A binder at this site has to cover exposed hydrocarbon while accommodating the positive charges beside it. The target, a retrotransposon Copia-like N-terminal domain-containing protein from grapevine (Vitis vinifera), presented a mostly helical surface on which leucine, isoleucine and valine lay among lysine and arginine. The starting design was a 77-residue minibinder with two helices. All complexes were modelled, so every structure and binding outcome here is a prediction rather than a measurement.

Target sequence: MAFSSSASSNVIFAPPNIGHLVSIKLSDTNYLIWSSQIVLVLKSHDLMGFVDGFEPCPSKSLDGSLNPAYILWNKKDQCVLSWINATLSDKVLASVYGITSAREVWSSLANKFASQSRTRVHHLKRKL

Starting binder sequence: HMAEFMRLVRAERQLNRREQAALRAVEQFLRDAAAASGGDDAGRIEARRRALRRDGDSIERQLDDLNRQAERFLASL

Predicted starting complex, target first:
């Protein structure tokens, strides 16, 4: 019988390798497809709460000590953040510099890109 | 979900390549039109301009359709 059992009672999160699953870079024209890529991956790993707000950050301290729930939460949040950042060009990364929360980066990118899908086509037509 | 997602990805890649080619074609047209020296070229230049505008309109419609498809897909998740 497994001792208390098992790794499931420990604060362990092994980040999945999703490099083969995340192939779309965010652009001015593909926000909806790009976000679908991320949502598919997040839902398949039960991590959607880190971008939609249903997994709020626990208190960092518990009874004067570092809270184990915070440690686990932070590992997952930073994993999601790293997945999002991996799909961004250097220019877009610079524009979200200093944001250290997956939800905040997600919200920032939504604000910047959700309404821009026609910009290059519009400019193309105006040059004529 | 995955098969539909991959269809959207392939469509986006194709449309992005087509958009980039259209941008290059407009840039070349502007250089050619600026270099043109006379009225013998005016009809050819205008025909080319109209063709490029039609291509841009087509790209815009396809982008709108792709965005509607992506919106429906995301809502289904």
């Amino acid at each position: 019988m497994a001792f208390s059992s098992s790794a499931s009672s420990n604060v362990i999160f092994a980040p999945p390798n999703i490099g083969h699953l995340v192939s779309i870079k965010l652009s001015d024209t593909n926000y909806l497809i790009w976000s679908s890529q991320i949502v598919l991956v997040l839902k398949s790993h039960d991590l959607m709460g880190f971008v939609d707000g249903f997994e709020p950050c626990p208190s960092k301290s518990l009874d004067g000590s570092l809270n184990p729930a915070y440690i686990l939460w932070n590992k997952k949040d930073q994993c999601v953040l790293s997945w999002i950042n991996a799909t961004l060009s250097d220019k877009v990364l610079a524009s979200v510099y200093g944001i250290t929360s997956a939800r905040e980066v997600w919200s920032s990118l939504a604000n910047k890109f959700a309404s821009q899908s026609r910009t290059r086509v519009h400019h193309l037509k105006r040059k004529l | 979900h995955m098969a539909e997602f991959m269809r959207l990805v392939r469509a986006e890649r194709q449309l992005n390549r087509r958009e980039q080619a259209a941008l290059r074609a407009v840039e070349q047209f502007l250089r050619d039109a600026a270099a043109a020296s006379g009225g013998d070229d005016a009809g050819r230049i205008e025909a080319r301009r109209r063709a490029l505008r039609r291509d841009g309109d087509s790209i815009e419609r396809q982008l709108d359709d792709l965005n509607r498809q992506a919106e429906r897909f995301l809502a289904s998740l």

Mutations always refer to the binder. Each design was built on, and compared with, the best one so far, called the reference.

## Position 29

Phe29Trp was predicted to be tolerated, and the reference stayed the same. On the first helix, tryptophan lay against target Leu128 as phenylalanine had. The larger ring found no additional partner, suggesting that phenylalanine already covered this leucine adequately.

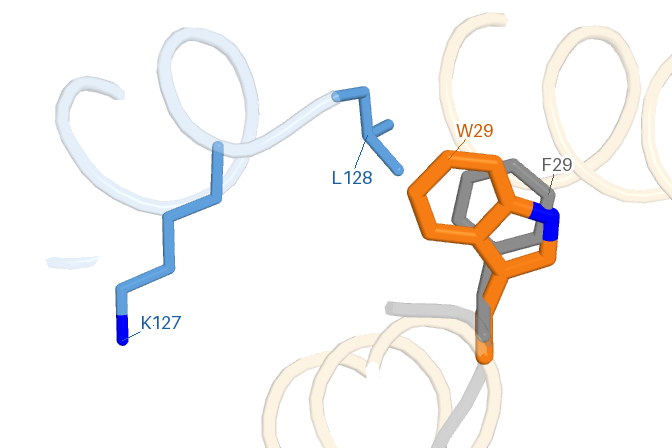
Phe29Trp beside target Lys127 and Leu128, with the old side chain in gray, the new one in orange and target residues in blue. Each close-up shows one of several predicted models, with close polar atoms joined by dashes; some don't hold up in repeat predictions, and the text doesn't count them.

## Positions 9 and 19

With Val9Ala/Glu19Gln, the modelled interface deteriorated, and the pair was dropped. In the first helix, Val9 had touched target Ile24, while Glu19 had formed a salt bridge with target Arg120 and rested on target Val121. The variant could not be placed reliably, so either the lost bulk or the lost charge may have been responsible.

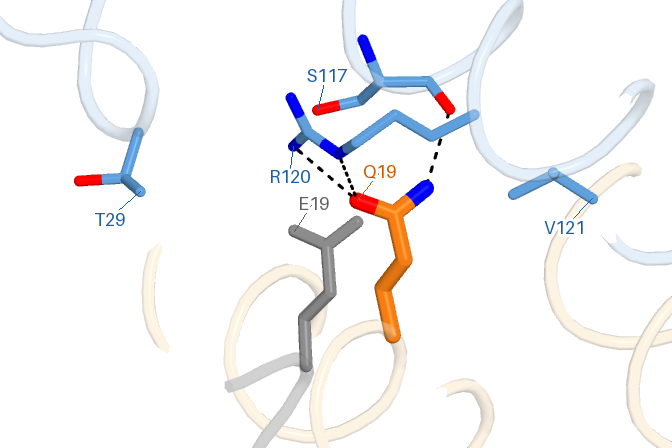
Glu19Gln with target Thr29, Ser117, Arg120 and Val121.

## Position 19

Glu19Ala alone was predicted to be damaging and was not kept. Again the binding arrangement was uncertain. Alanine has neither the charge to pair with target Arg120 nor the reach of glutamate toward target Val121, and both properties may have helped seat this helix.

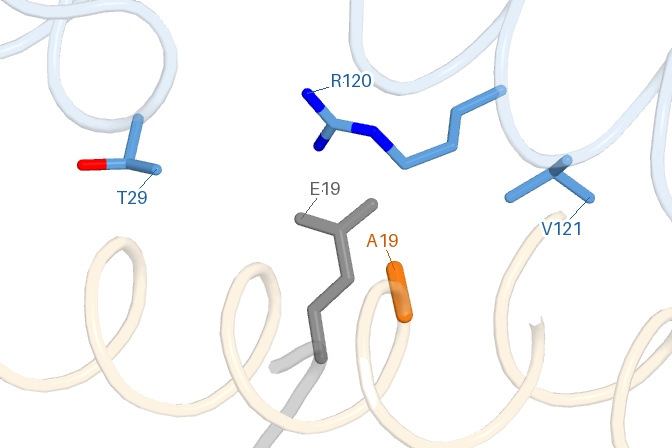
Glu19Ala with target Thr29, Arg120 and Val121.

## Positions 53 and 64

Arg53Trp/Asp64Gln scored level with the reference and did not replace it. On the second helix, Arg53 had only grazed target Lys125 and Leu128, whereas tryptophan settled against both. Gln64 gave up the aspartate's salt bridge to target Arg118. The effects may have cancelled, or both may have been small.

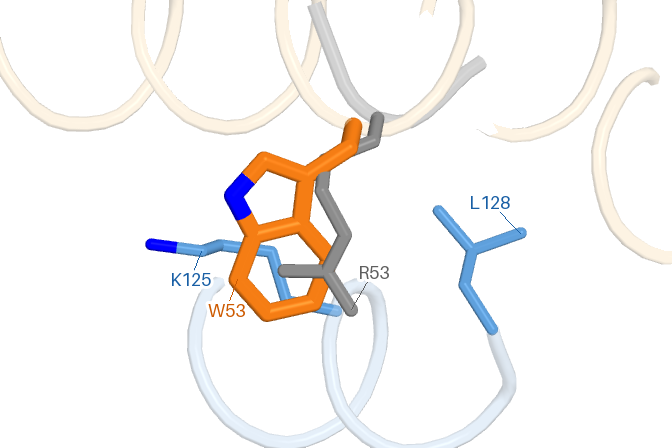
Arg53Trp beside target Lys125 and Leu128.

## Positions 53 and 56

Arg53Met/Gly56Leu was predicted to be advantageous and became the reference. Met53 made the close contact with target Lys125 and Leu128 that arginine had lacked. A turn along the helix, Leu56 filled the space over target Val121, Leu124 and Lys125, which glycine had scarcely reached.

These nonpolar side chains plausibly buried the target's aliphatic patch, including the hydrocarbon stem of its lysine, although neither can be credited alone. Contacts also shifted elsewhere: binder Leu63 reached target Ser117, and binder Leu77 lost a backbone hydrogen bond to target Lys43.

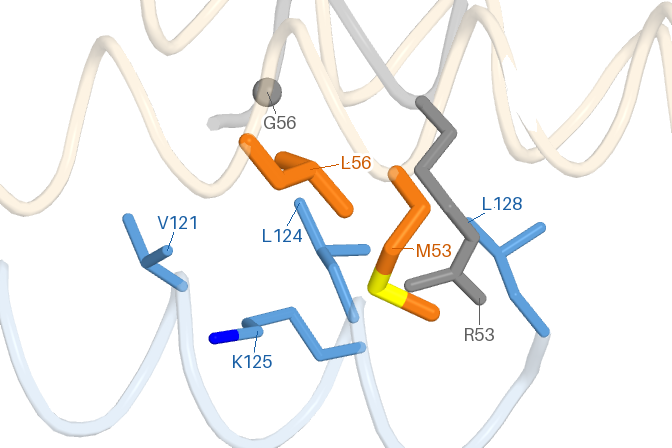
Arg53Met/Gly56Leu with target Val121, Leu124, Lys125 and Leu128.

## Positions 12 and 64

Glu12Tyr/Asp64Glu made no appreciable difference to the prediction and was set aside. On the first helix, Tyr12 kept the contact with target Ile33 but lost glutamate's packing and backbone hydrogen bond at target Asn30. Glu64 preserved the salt bridge to target Arg118 and added packing against it. Binder Glu19 lost its bridge to target Arg120, so that pairing was apparently not essential in every setting.

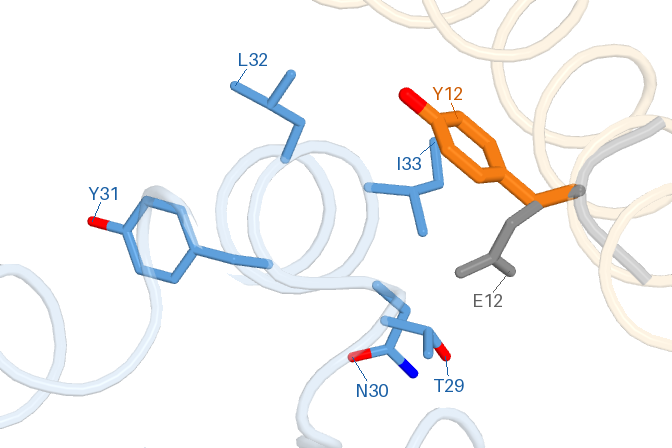
Glu12Tyr near target Thr29, Asn30, Tyr31, Leu32 and Ile33.

## Positions 63 and 74

Leu63Glu/Leu74Tyr was inferior by the score and went no further. On the second helix, Glu63 replaced leucine's packing on target Ser117 with a hydrogen bond. Tyr74 kept target Val39, left Ser36, reached Met48 and made a backbone hydrogen bond to Lys43. The new bonds may not have repaid the cost of partly burying polar groups, but the two mutations were not separated.

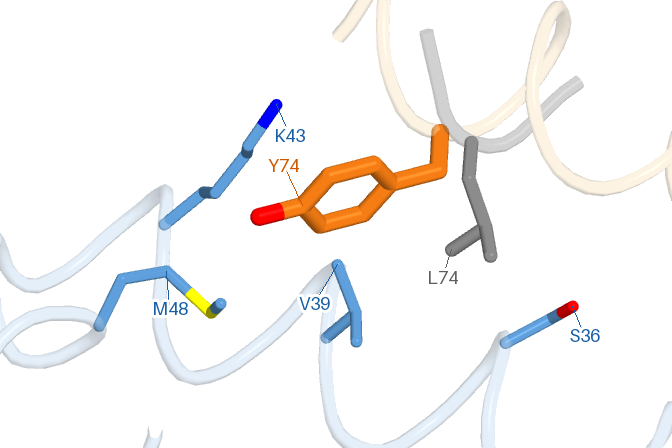
Leu74Tyr with target Ser36, Val39, Lys43 and Met48.

## Position 64

On its own, Asp64Gln was predicted to be tolerated, leaving the reference unchanged. The salt bridge to target Arg118 disappeared, and glutamine held no stable contact in its place. That ion pair probably contributed little, as is common when water competes for both charges.

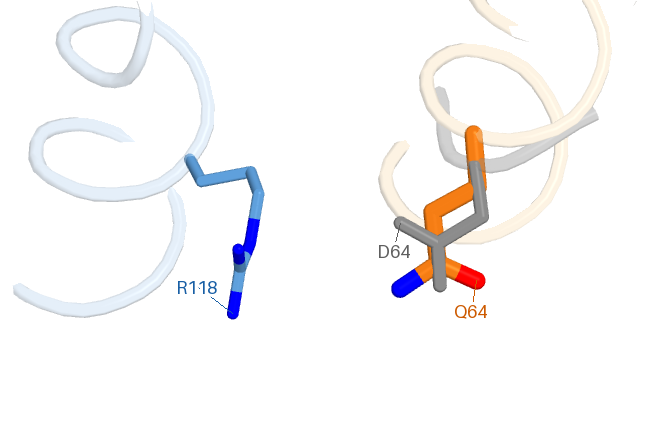
Asp64Gln beside target Arg118.

## Position 64 again

The modelled interface held steady with Asp64Leu, which was not adopted. Leucine leaned on target Arg118 where aspartate had paired with its charge. With acidic, amide and aliphatic side chains all accepted, this position appeared permissive.

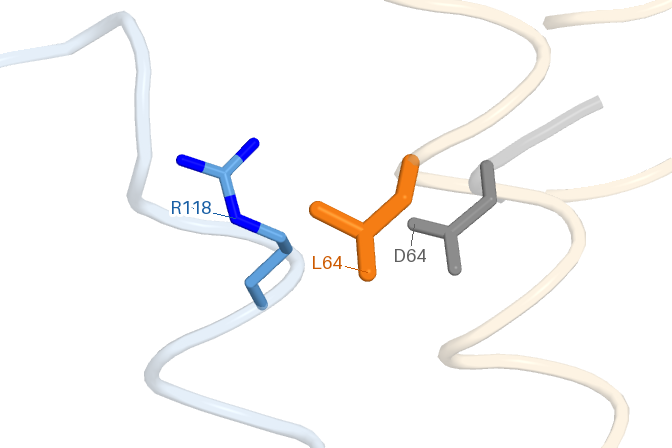
Asp64Leu beside target Arg118.

## Positions 56 and 77

Leu56Arg/Leu77Met was predicted to be severely damaging and was discarded. Leu56 had covered target Val121, Leu124 and Lys125, and Leu77, at the binder's tail, had touched target Leu40. No dependable arrangement emerged for the variant. Placing a positive charge on a nonpolar patch beside a lysine is a likely cause, though a contribution from Met77 cannot be excluded.

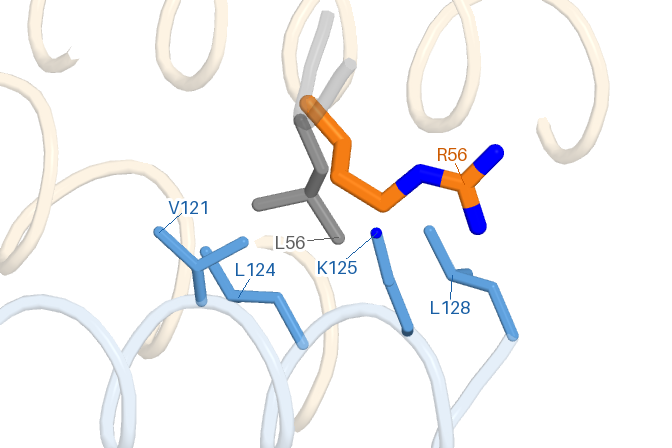
Leu56Arg with target Val121, Leu124, Lys125 and Leu128.

## Positions 12 and 63

The modelled interface improved with Glu12Gln/Leu63Ile, and both mutations were carried forward. Gln12 still lay against target Asn30 and Ile33, but its hydrogen bond moved from the backbone of target Asn30 to that of Thr29. Ile63 touched target Ser117 as leucine had, and binder Leu77 regained its backbone bond to target Lys43.

An amide can donate a hydrogen bond as well as accept one, and costs less to bury than a carboxylate, which may suit this stretch of target backbone. The share due to each mutation remained unknown.

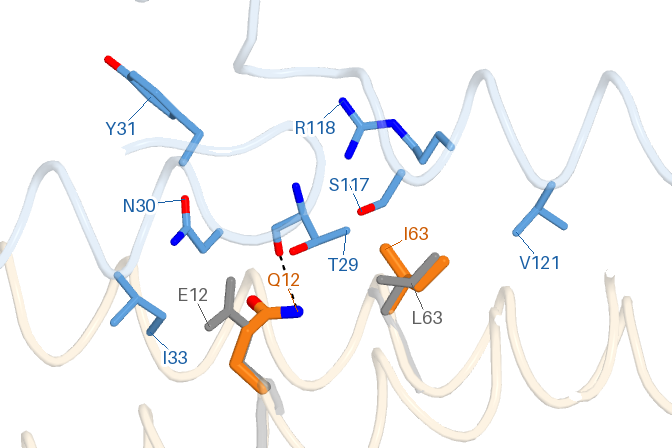
Glu12Gln/Leu63Ile with target Thr29, Asn30, Ile33, Ser117 and Arg118.

## Position 52

Leu52Val was neutral by the score and was not retained. This second-helix residue still reached target Leu128 after shortening. Other binder side chains surrounded that leucine, which may explain why a smaller one sufficed.

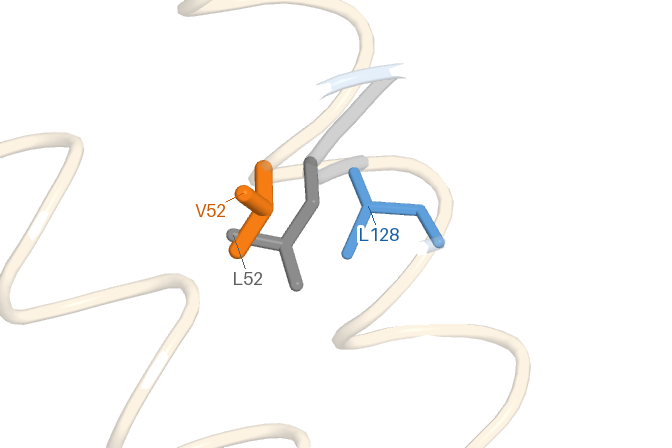
Leu52Val beside target Leu128.

## Position 59

Ile59Met was predicted to be tolerated, and the reference stood. Methionine extended from the second helix onto target Val121, which isoleucine had only brushed. Binder Glu60 and Ile63 also gained packing, while binder Leu23 lost target Leu124, so contacts seemed to be redistributed without net benefit.

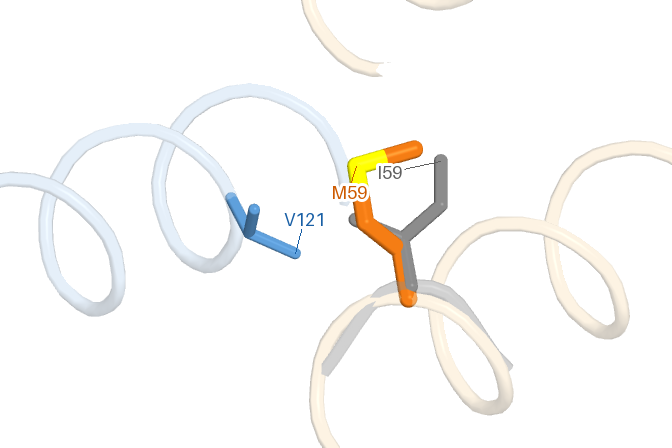
Ile59Met beside target Val121.

## Positions 5 and 59

The modelled interface deteriorated under Phe5Arg/Ile59Val, and neither mutation was kept. Near the start of the first helix, Phe5 had nestled among target Ile24, Ile33, Ser36 and Gln37. Arg5 retained only target Gln37 of these, hydrogen bonding to it and to the backbone of target Leu21. Val59 remained as marginal to target Val121 as isoleucine had been. The lost aromatic packing was therefore the likelier cause, though it was not tested alone.

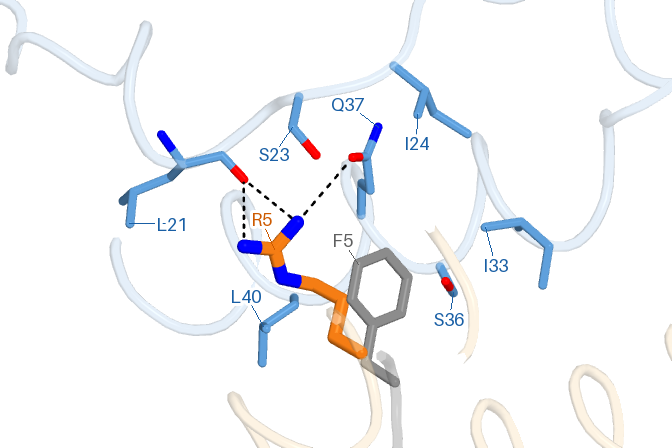
Phe5Arg among target Leu21, Ile24, Ile33, Ser36, Gln37 and Leu40.

## Position 77

Leu77Ile left the prediction essentially unchanged and was not taken up. Isoleucine stayed on target Leu40 but lost leucine's contact with target Val39 and its backbone bond to target Lys43. Those tail contacts had come and gone between designs and probably carried little weight.

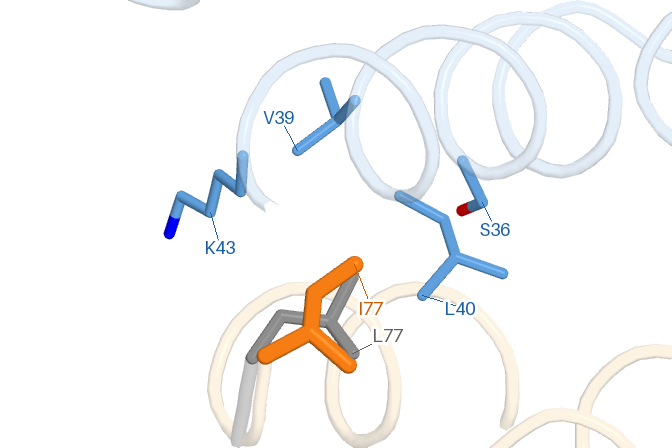
Leu77Ile with target Ser36, Val39, Leu40 and Lys43.

## Position 29 again

Phe29Thr was far inferior by the score, so phenylalanine stayed. Its ring had rested on target Leu128, and with threonine the binder could not be positioned with confidence. Since tryptophan had been tolerated, the position seemed to need a large hydrophobic side chain, whether to cover that leucine or to support the binder's own fold.

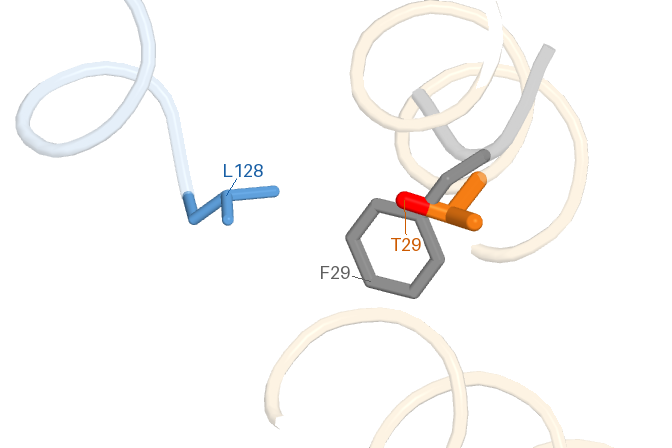
Phe29Thr, laid onto the earlier design's pose, beside target Leu128.

## Position 70

Ala70Gly was predicted to be strongly advantageous and became the reference. Alanine on the second helix had pressed on target Leu32, which glycine hardly touched. On the first helix, binder Val9 gained target Ile33, Asn16 bonded to the backbone of target Thr29, and Glu19 added packing on target Arg120. Binder Leu8, Gln12 and Asn67 lost contact with target Ile33, Asn30 and Leu32, respectively.

Removing the methyl group may have let the helices settle differently. Glycine usually destabilizes a helix, however, and the contacts do not fully explain so large a gain.

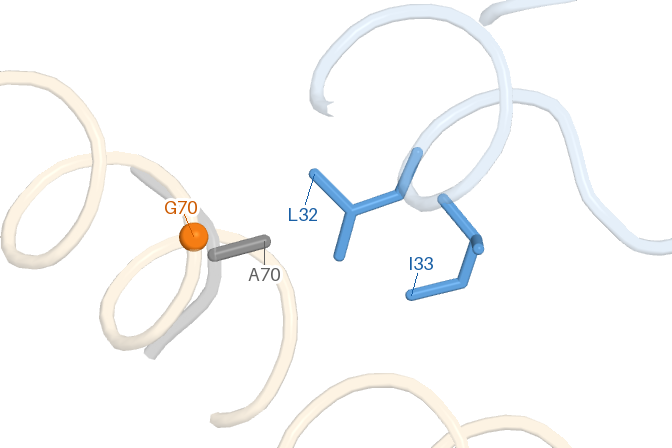
Ala70Gly beside target Leu32 and Ile33.

## The resulting binder

The best design carried Glu12Gln/Arg53Met/Gly56Leu/Leu63Ile/Ala70Gly. It was far superior to the start by the score, and its interface was modelled with confidence.

Final binder sequence: HMAEFMRLVRAQRQLNRREQAALRAVEQFLRDAAAASGGDDAGRIEARRRALMRDLDSIERQIDDLNRQGERFLASL

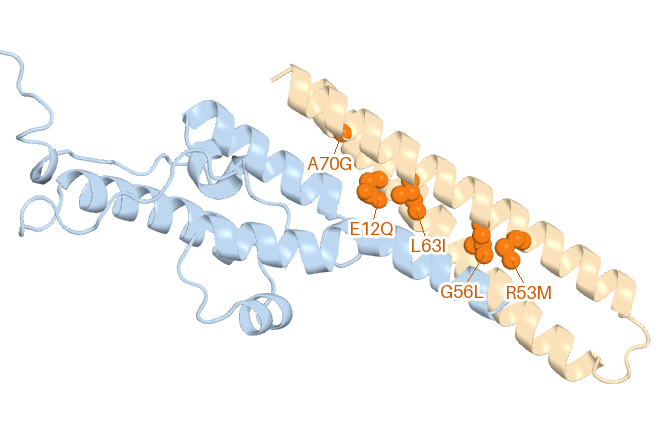
The final complex, with the target in pale blue, the binder in pale orange and side chains that differ from the start as orange spheres.

## What the target wants

The predictions favor nonpolar coverage of two target regions. Around target Val121, Leu124, Lys125 and Leu128, they favor a large aromatic at binder position 29 and the Met53/Leu56 pair, with binder Leu23, Val26 and Leu52 alongside. In the other region, they favor binder Phe5 against target Ile24 and Ile33, and glycine at position 70 opposite target Leu32. Binder Phe73 and Leu74 covered target Ser36, Val39 and Leu40 between them.

Among polar residues, the predictions favor keeping binder Glu19 near target Arg120, and Gln12 by the backbone of target Thr29 in combination with Ile63. Binder Asp57 and Glu60 paired with target Lys125 but were never varied. Position 64 was permissive, and positions 52, 59 and 77 accepted conservative swaps.

The predictions argue against threonine at 29 and alanine at 19. On the less direct evidence of paired mutations, they also disfavor arginine at 5 or 56, Val9Ala/Glu19Gln and Leu63Glu/Leu74Tyr. Designs that traded established packing for new hydrogen bonds did not come out ahead.